What makes a nanobody better against an anti-sigma factor antagonist: a swap-by-swap walkthrough

The target is an anti-sigma factor antagonist from an Actinomycetota bacterium, and the sequence used may be one domain of it: MPWADDIAIFCQGRAMELDVSSRVGGSGARVNILRCSGNLDLETVDIFTGAALPLLETDGKPLIVDLSGVSFIDSMGLSGLIAALSHAREVELGLDLVVNTERVSRLLSLTGVDVLMPIHESLQGALASN
The binder is a nanobody, with both chains numbered sequentially from their first residue, and it started as: QVQLVESGGGLVQAGGSLRLSCAASGFIFSEARAAWYRQAPGKEREWVAAITSKGRIIRYADSVKGRFTISRDNAKNTVYLQMNSLKPEDTAVYYCNVVEFDTGGRRKWYWGQGTQVTVSA

Here is the predicted structure of the unmutated complex.
């Protein structure tokens, strides 16, 4: 079964890693956390949306997207964040971002993403909002 | 002032039915998502069912699918939970939950005081 453990040979060069967890938020309900590391761009956006959209699917859990490990986002990556937001609004669940780098924070401000969804400097702050 | 008042809980034998109601006031109910949660002693509060503000999307926890039905009447500012085929493991305090969103995606969570449901064997 080499594809389960050794698939990395065929998937080498992926510029994004994802980690999914859940925590109890400030409301007392559980919140999903999707932690992203690397680049969010044309080559990785489908990996991001493939993870984020199912997490918004109706288990009553808001989503926190933790971008603290993301070093680069382009316009295609931003479209992935907007797709997640559109889905969150359709199902009426919260979507929050964690951003702790000046470069990413400035990009989100310039593009107006910070008007559309809450952005926090830490996971603890995002959890308190949920 | 926001108020959520649950009613309809009680003692029922396994296989029985109950209908919970949650009357809401102090906010625009028709623009808010509604949900039911439950909490048994010593356990985390657990999501049971949710319904979007206009009633277009409805979701259930796997443990209650096919037995419970959430609905809302926005003219009466009320959300309901019809619980059929009740089991002892459904025993819990049931809480009404409402979430309002602002244009920036910030939200306020409101909770009722809860209504006890006890299902005897």
């Amino acid at each position: 079964m080499p594809w389960a453990d050794d698939i990395a040979i065929f998937c080498q060069g992926r510029a994004m890693e994802l980690d999914v967890s859940s925590r109890v938020g400030g409301s007392g309900a559980r919140v999903n956390i999707l932690r992203c590391s690397g680049n969010l761009d044309l080559e990785t956006v489908d990996i991001f949306t493939g993870a984020a959209l199912p997490l918004l699917e109706t288990d009553g859990k808001p989503l926190i997207v933790d971008l603290s490990g993301v070093s680069f986002i382009d316009s295609m990556g931003l479209s992935g964040l907007i797709a997640a937001l559109s889905h969150a609004r359709e199902v009426e669940l919260g979507l929050d971002l964690v951003v702790n780098t000046e470069r990413v924070s400035r990009l989100l401000s310039l593009t107006g993403v910070d008007v559309l969804m809450p952005i926090h400097e830490s996971l603890q702050g995002a959890l308190a909002s949920n | 002032q926001v108020q959520l008042v649950e009613s309809g809980g009680g003692l029922v034998q396994a296989g029985g039915s109950l209908r919970l109601s949650c009357a809401a006031s102090g906010f625009i109910f028709s623009e808010a998502r509604a949900a039911w949660y439950r909490q048994a002693p010593g356990k985390e509060r657990e999501w049971v069912a949710a319904i979007t503000s206009k009633g277009r999307i409805i979701r259930y926890a796997d443990s209650v699918k096919g037995r419970f039905t959430i609905s809302r009447d926005n003219a009466k500012n009320t959300v309901y939970l019809q619980m059929n085929s009740l089991k002892p493991e459904d025993t819990a305090v049931y809480y009404c939950n409402v979430v309002e969103f602002d244009t920036g995606g910030r939200r306020k969570w409101y909770w009722g005081q809860g209504t006890q449901v006890t299902v005897s064997a």
Every structure and every binding outcome here was computed, not measured in a lab.

The first variant carried one CDR2 swap, T52S. It ranked worse than the starting design, so T52 stayed. T52 had rested against the target's V91 and E92, while S52 kept only a slight touch on E92. The likely reason is that serine lacks threonine's methyl group and so offers less nonpolar surface to V91.

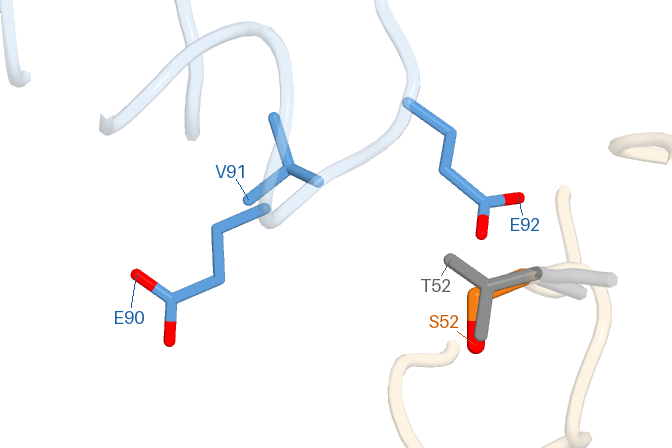
T52S in close-up, with the old side chain in gray, the new one in orange and the target's E90, V91 and E92 in blue. Throughout, dashed lines are the polar contacts of just the one model drawn; the discussion ignores those that don't recur across predictions.

Next came R106Y, in CDR3. This variant ranked better and became the current lead, so Y106 was carried forward. R106 had only grazed the target's P118, whereas Y106 lay firmly against it. An aromatic ring generally suits a proline surface better than a charged, flexible arginine does, which probably explains the gain.

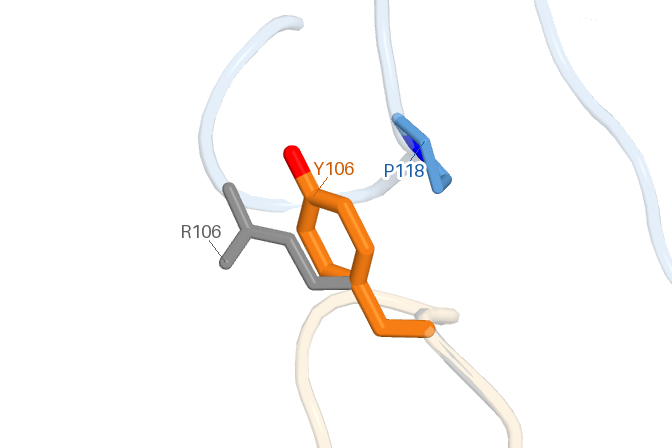
R106Y in close-up, with the target's P118.

The next variant combined S53G in CDR2 with D102T, G104A and Y106R in CDR3. By the score it was far inferior to the current lead, and none of the four was kept. G53 held on to the backbone hydrogen bond to the target's E92 but lost the one made by the serine side chain. R106 was back to grazing P118. A104 gained contact with V115, and residue 102 touched nothing before or after. The lost polar and aromatic contacts fit the drop, but the swaps came together, so their shares are unknown.

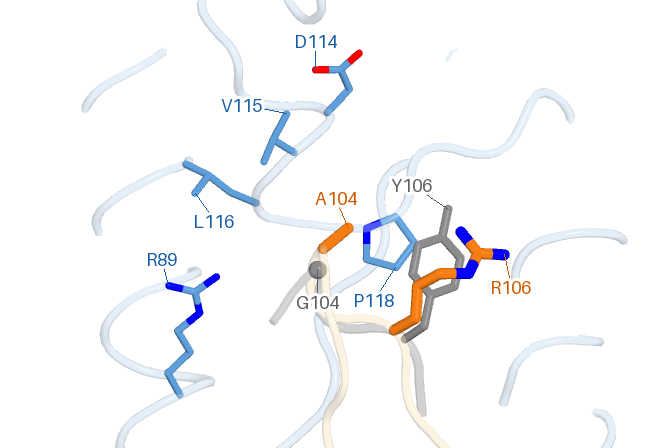
G104A and Y106R in close-up, with the target's R89, D114, V115, L116 and P118.

R33S in CDR1, T52V in CDR2 and R107L in CDR3 were then tried together. Predicted affinity decreased sharply, and the lead stood. The model gave no reliable placement for this variant, so only the old contacts can be read. The R33 side chain had hydrogen-bonded to the backbone of the target's G60 and E92, and R107 had formed a salt bridge with D96. Neither serine nor leucine carries the positive charge that salt bridge needs, a plausible part of the loss.

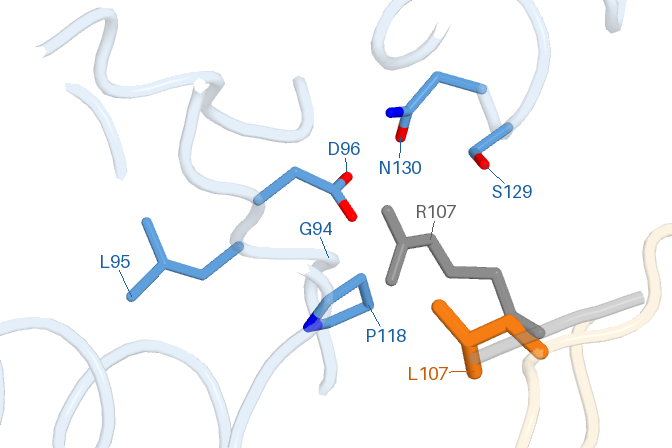
R107L in close-up, laid onto the earlier design's pose, with the target's G94, L95, D96, P118, S129 and N130.

Another combination joined R59Y in CDR2 with T103I, G105L and R107P in CDR3. It ranked far worse than the current lead and was dropped. Again the pose was too uncertain to interpret. In the lead, R59 made a salt bridge with the target's E57 and R107 made one with D96. Tyrosine and proline can't replace those charges, which may have contributed, though T103I and G105L can't be separated out.

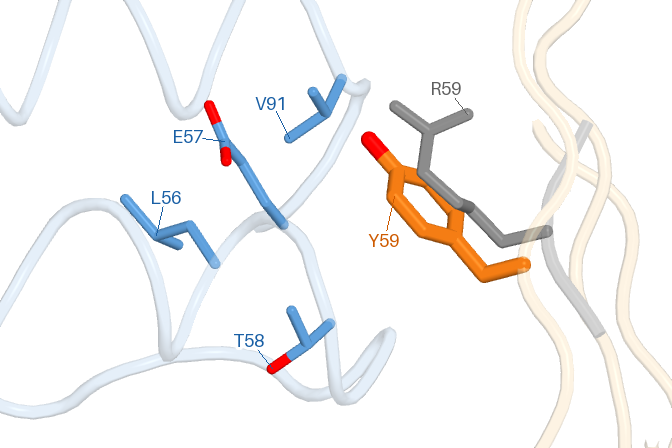
R59Y in close-up, with the target's L56, E57, T58 and V91.

The following variant held T52L and I57K in CDR2, plus F101G and T103D in CDR3. It was far inferior by the score, and the lead was unchanged. L52 still sat against V91 and E92, and K57 gained a salt bridge with the target's E90. On the other side of the ledger, G101 lost the contact that F101 had made with E92, L93 and G94, and R33 lost its hydrogen bonds to G60 and E92. One new salt bridge apparently didn't make up for those losses.

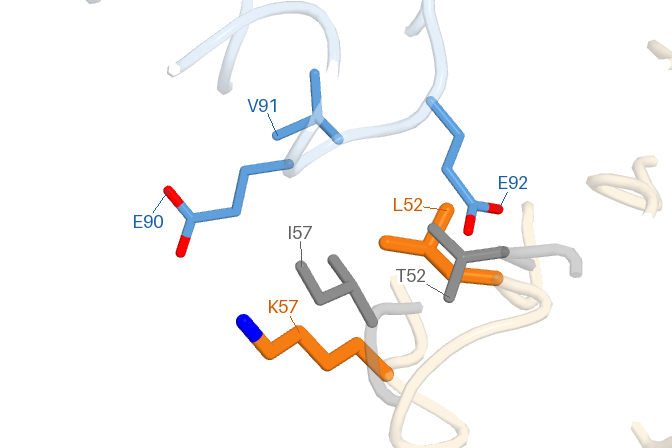
T52L and I57K in close-up, with the target's E90, V91 and E92.

R107N, in CDR3, was tested alone. Predicted affinity fell steeply, so R107 stayed. The arginine had lain against G94 and paired with the target's D96, while N107 made only a hydrogen bond to N130. Asparagine is neutral, so it can't form a salt bridge with an acidic residue, and that is the probable cause.

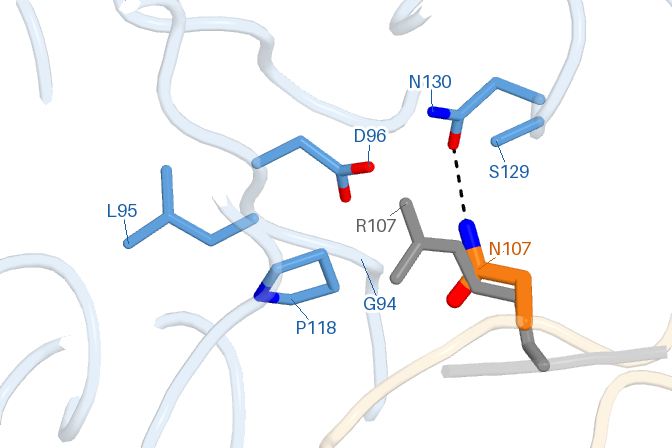
R107N in close-up, with the target's G94, L95, D96, P118, S129 and N130.

G105I, also in CDR3, was another lone swap. The variant ranked far worse, and G105 was retained. I105 actually gained contact, settling against V115, L116, M117 and P118 where glycine had made only light touches. But Y106 lost its hold on P118, and W109 its contact with N130. The added bulk probably disturbed its neighbors more than it helped.

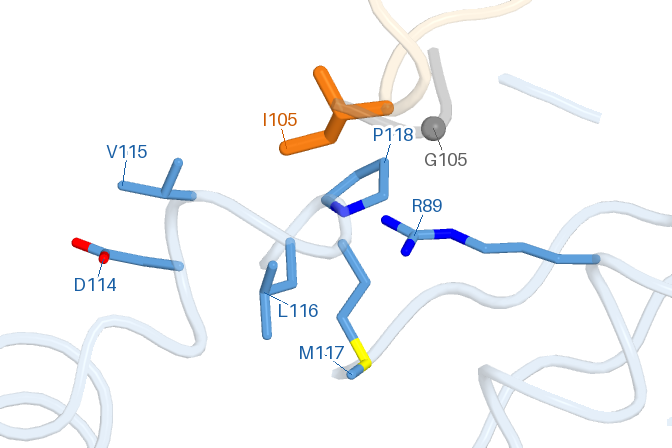
G105I in close-up, with the target's R89, D114, V115, L116, M117 and P118.

S53E in CDR2 was then combined with T103Y and G104I in CDR3. Against the current lead this was far inferior by the score, and nothing carried over. No dependable pose came out. S53 had been hydrogen-bonded to the target's E92 through both its backbone and its side chain. A glutamate there would put one negative charge near another, a likely problem, although the two CDR3 swaps may matter as much.

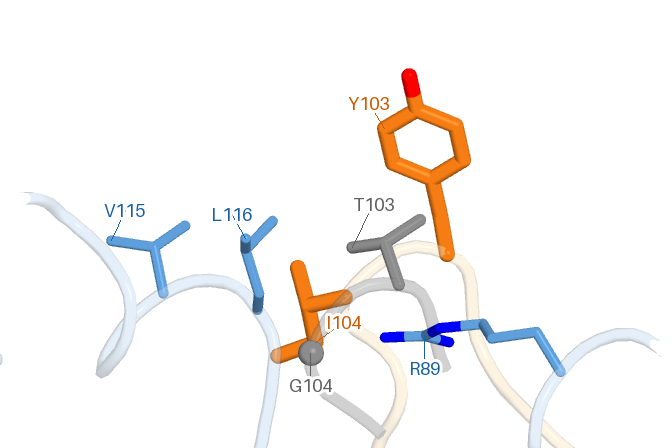
G104I and T103Y in close-up, laid onto the earlier design's pose, with the target's R89, V115 and L116.

R33L in CDR1 went in alongside G104I and Y106D in CDR3. The result ranked far below the lead, which stayed as it was. The pose was again unreliable. Leucine can't make the side-chain hydrogen bonds that R33 made to G60 and E92, and aspartate has no ring to lay against P118. Either could be involved, but the trial doesn't say which.

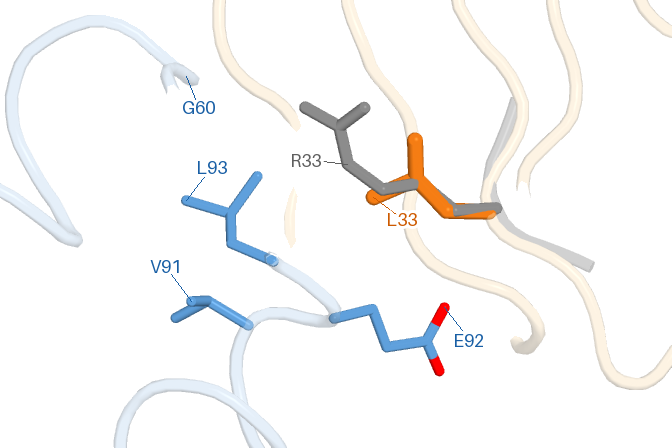
R33L in close-up, with the target's G60, V91, E92 and L93.

The next set was all CDR3: F101E, T103Y and G105W. Predicted affinity decreased by a large margin, and the lead held. With no trustworthy pose, the old contacts are the only guide. F101 had sat against E92, L93 and G94, and a glutamate there would swap an aromatic ring for a negative charge close to the target's own E92. That looks unfavorable, but the effect can't be pinned on it alone.

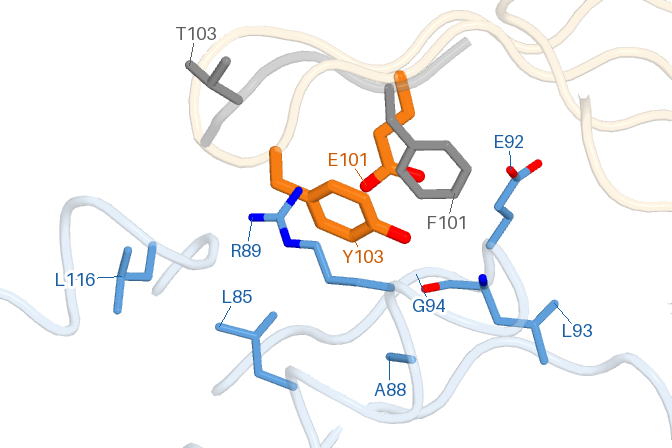
T103Y and F101E in close-up, laid onto the earlier design's pose, with the target's L85, A88, R89, E92, L93, G94 and L116.

R33I in CDR1, T52N in CDR2, and F101V and Y106L in CDR3 made up the next variant. It ranked far worse, and all four were discarded. Its placement couldn't be trusted either. The swaps removed the hydrogen-bonding side chain of R33 and two aromatic rings, F101 against E92, L93 and G94, and Y106 against P118. Losing that much at once fits the result without ranking the causes.

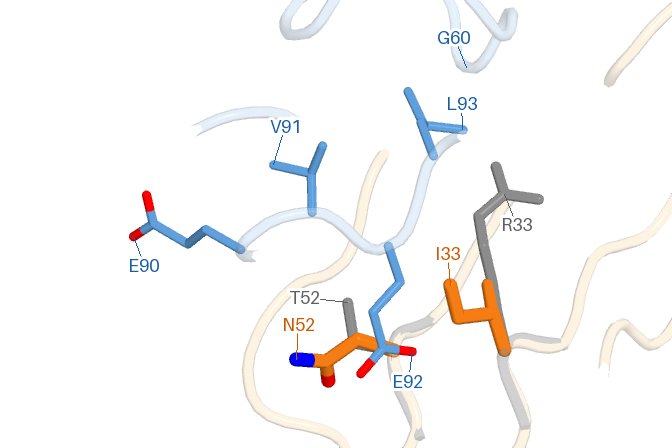
R33I and T52N in close-up, laid onto the earlier design's pose, with the target's G60, E90, V91, E92 and L93.

F101K put a single swap at that same CDR3 position. By the score it was far inferior, so F101 remained. K101 kept no lasting contact with the target, R33 lost its hydrogen bond to the backbone of E92, and W109 came away from N130. A lysine lacks the flat nonpolar ring that had covered L93 and G94, which likely accounts for much of the drop.

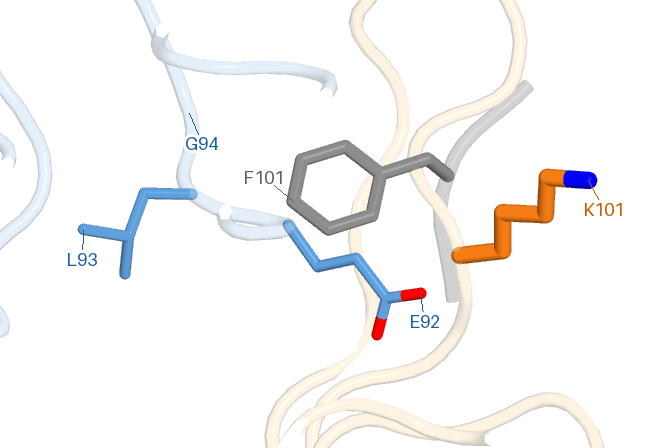
F101K in close-up, with the target's E92, L93 and G94.

W109N, near the end of CDR3, was also made alone. It ranked about level with the current lead and wasn't adopted. That is surprising from the contacts: W109 had covered S27, A29, P62 and N130, while N109 only brushed S27, and W111 lost its hydrogen bond to the backbone of S27. A new backbone-to-backbone hydrogen bond between G104 and the target's M117 may have offset some of this, but the contacts don't settle it.

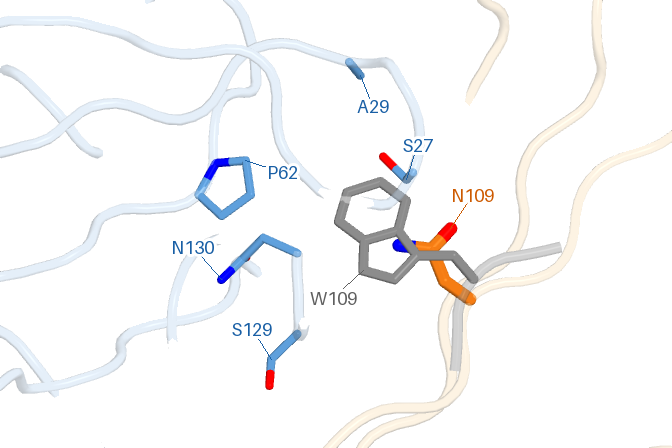
W109N in close-up, with the target's S27, A29, P62, S129 and N130.

A34M in CDR1 was combined with D102T and G104R in CDR3. This variant was superior by the score and became the current lead, carrying all three swaps forward along with Y106. Residues 34 and 102 made no lasting target contact before or after. R104 gained a side-chain hydrogen bond to the backbone of D114 and lay against V115, while R33 now bonded to the backbone of V91 instead of G60 and E92. A long, polar arginine can reach partners that glycine can't, a reasonable explanation, though no variant isolates G104R.

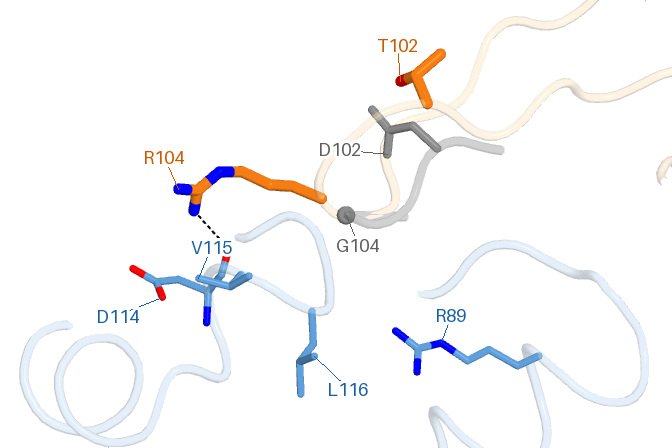
G104R and D102T in close-up, with the target's R89, D114, V115 and L116.

From that lead, T52S in CDR2 was joined by R104G and G105N in CDR3. The variant ranked far worse, leaving the lead in place. The pose was not dependable. R104G takes away the side chain that had reached D114 and V115, and T52S had already ranked worse alone. Both probably hurt, with G105N's share unknown.

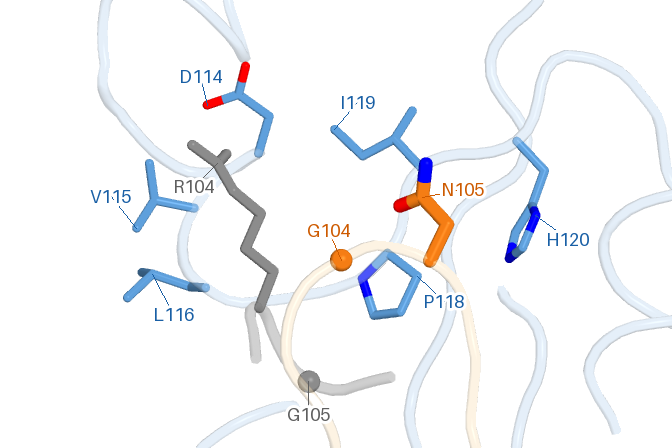
G105N and R104G in close-up, laid onto the earlier design's pose, with the target's D114, V115, L116, P118, I119 and H120.

R56G in CDR2 was then grouped with E100I, R107K and K108E in CDR3. Predicted affinity increased, and all four swaps joined the current lead. K107 kept the contact with G94 and the salt bridge with D96, as expected for another positively charged side chain, but lost a hydrogen bond to N130. The other three positions made no lasting target contact either way, so the contacts don't explain the gain.

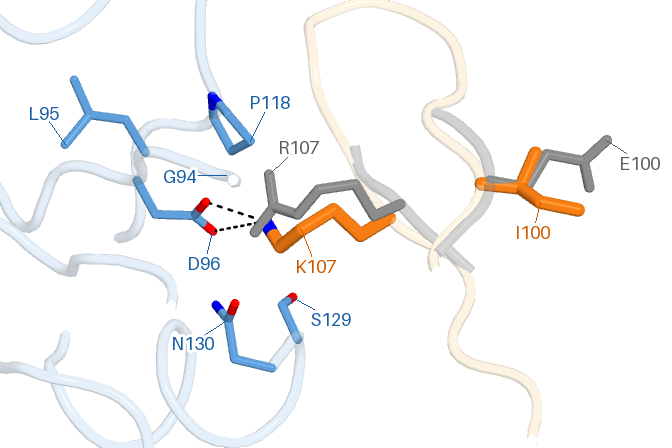
R107K and E100I in close-up, with the target's G94, L95, D96, P118, S129 and N130.

That last variant is the overall best, and it ranked far better than the starting design. It carries A34M, R56G, E100I, D102T, G104R, R106Y, R107K and K108E: QVQLVESGGGLVQAGGSLRLSCAASGFIFSEARMAWYRQAPGKEREWVAAITSKGGIIRYADSVKGRFTISRDNAKNTVYLQMNSLKPEDTAVYYCNVVIFTTRGYKEWYWGQGTQVTVSA

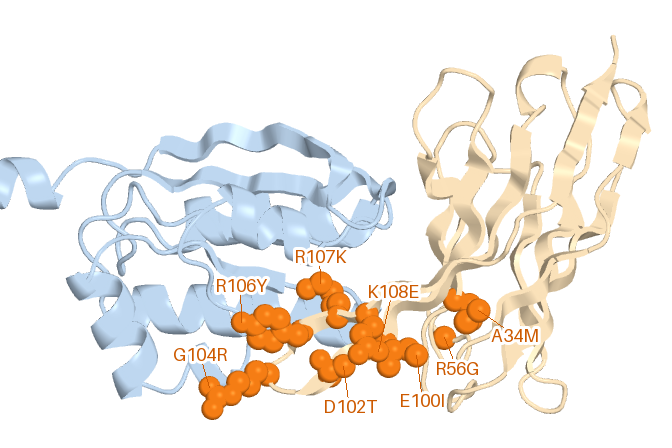
The whole final complex, with the target in pale blue, the binder in pale orange and the side chains that differ from the start as orange spheres.

So what do the predictions say this target wants? The clearest needs are in CDR3. Position 101 favors phenylalanine against E92, L93 and G94: lysine alone was far worse, and the variants with glycine, glutamate or valine there also failed. Position 106 favors tyrosine against P118, clearly over arginine. Position 107 favors a positive charge to pair with D96, since arginine and lysine both kept that salt bridge and asparagine alone lost it at great cost. Position 105 is best left as glycine: isoleucine alone was far worse, and leucine, tryptophan and asparagine appeared only in failed combinations.

In CDR2, threonine at 52 beat serine directly. Keeping S53 at E92 and R59 at E57 looks sensible, as does keeping R33 in CDR1 for its hydrogen bonds, but those positions were changed only in combinations. Arginine at 104 is promising on the same terms; in the final model it still lies against V115, though its bond to D114 is no longer seen. W109 seems more replaceable than its many contacts suggest.

What to avoid, on these predictions, is removing the positive charge facing D96, replacing the ring at 101, or adding bulk at 105. More contact is not automatically better, as G105I showed, and swaps away from the interface can accompany a gain that the contacts leave unexplained.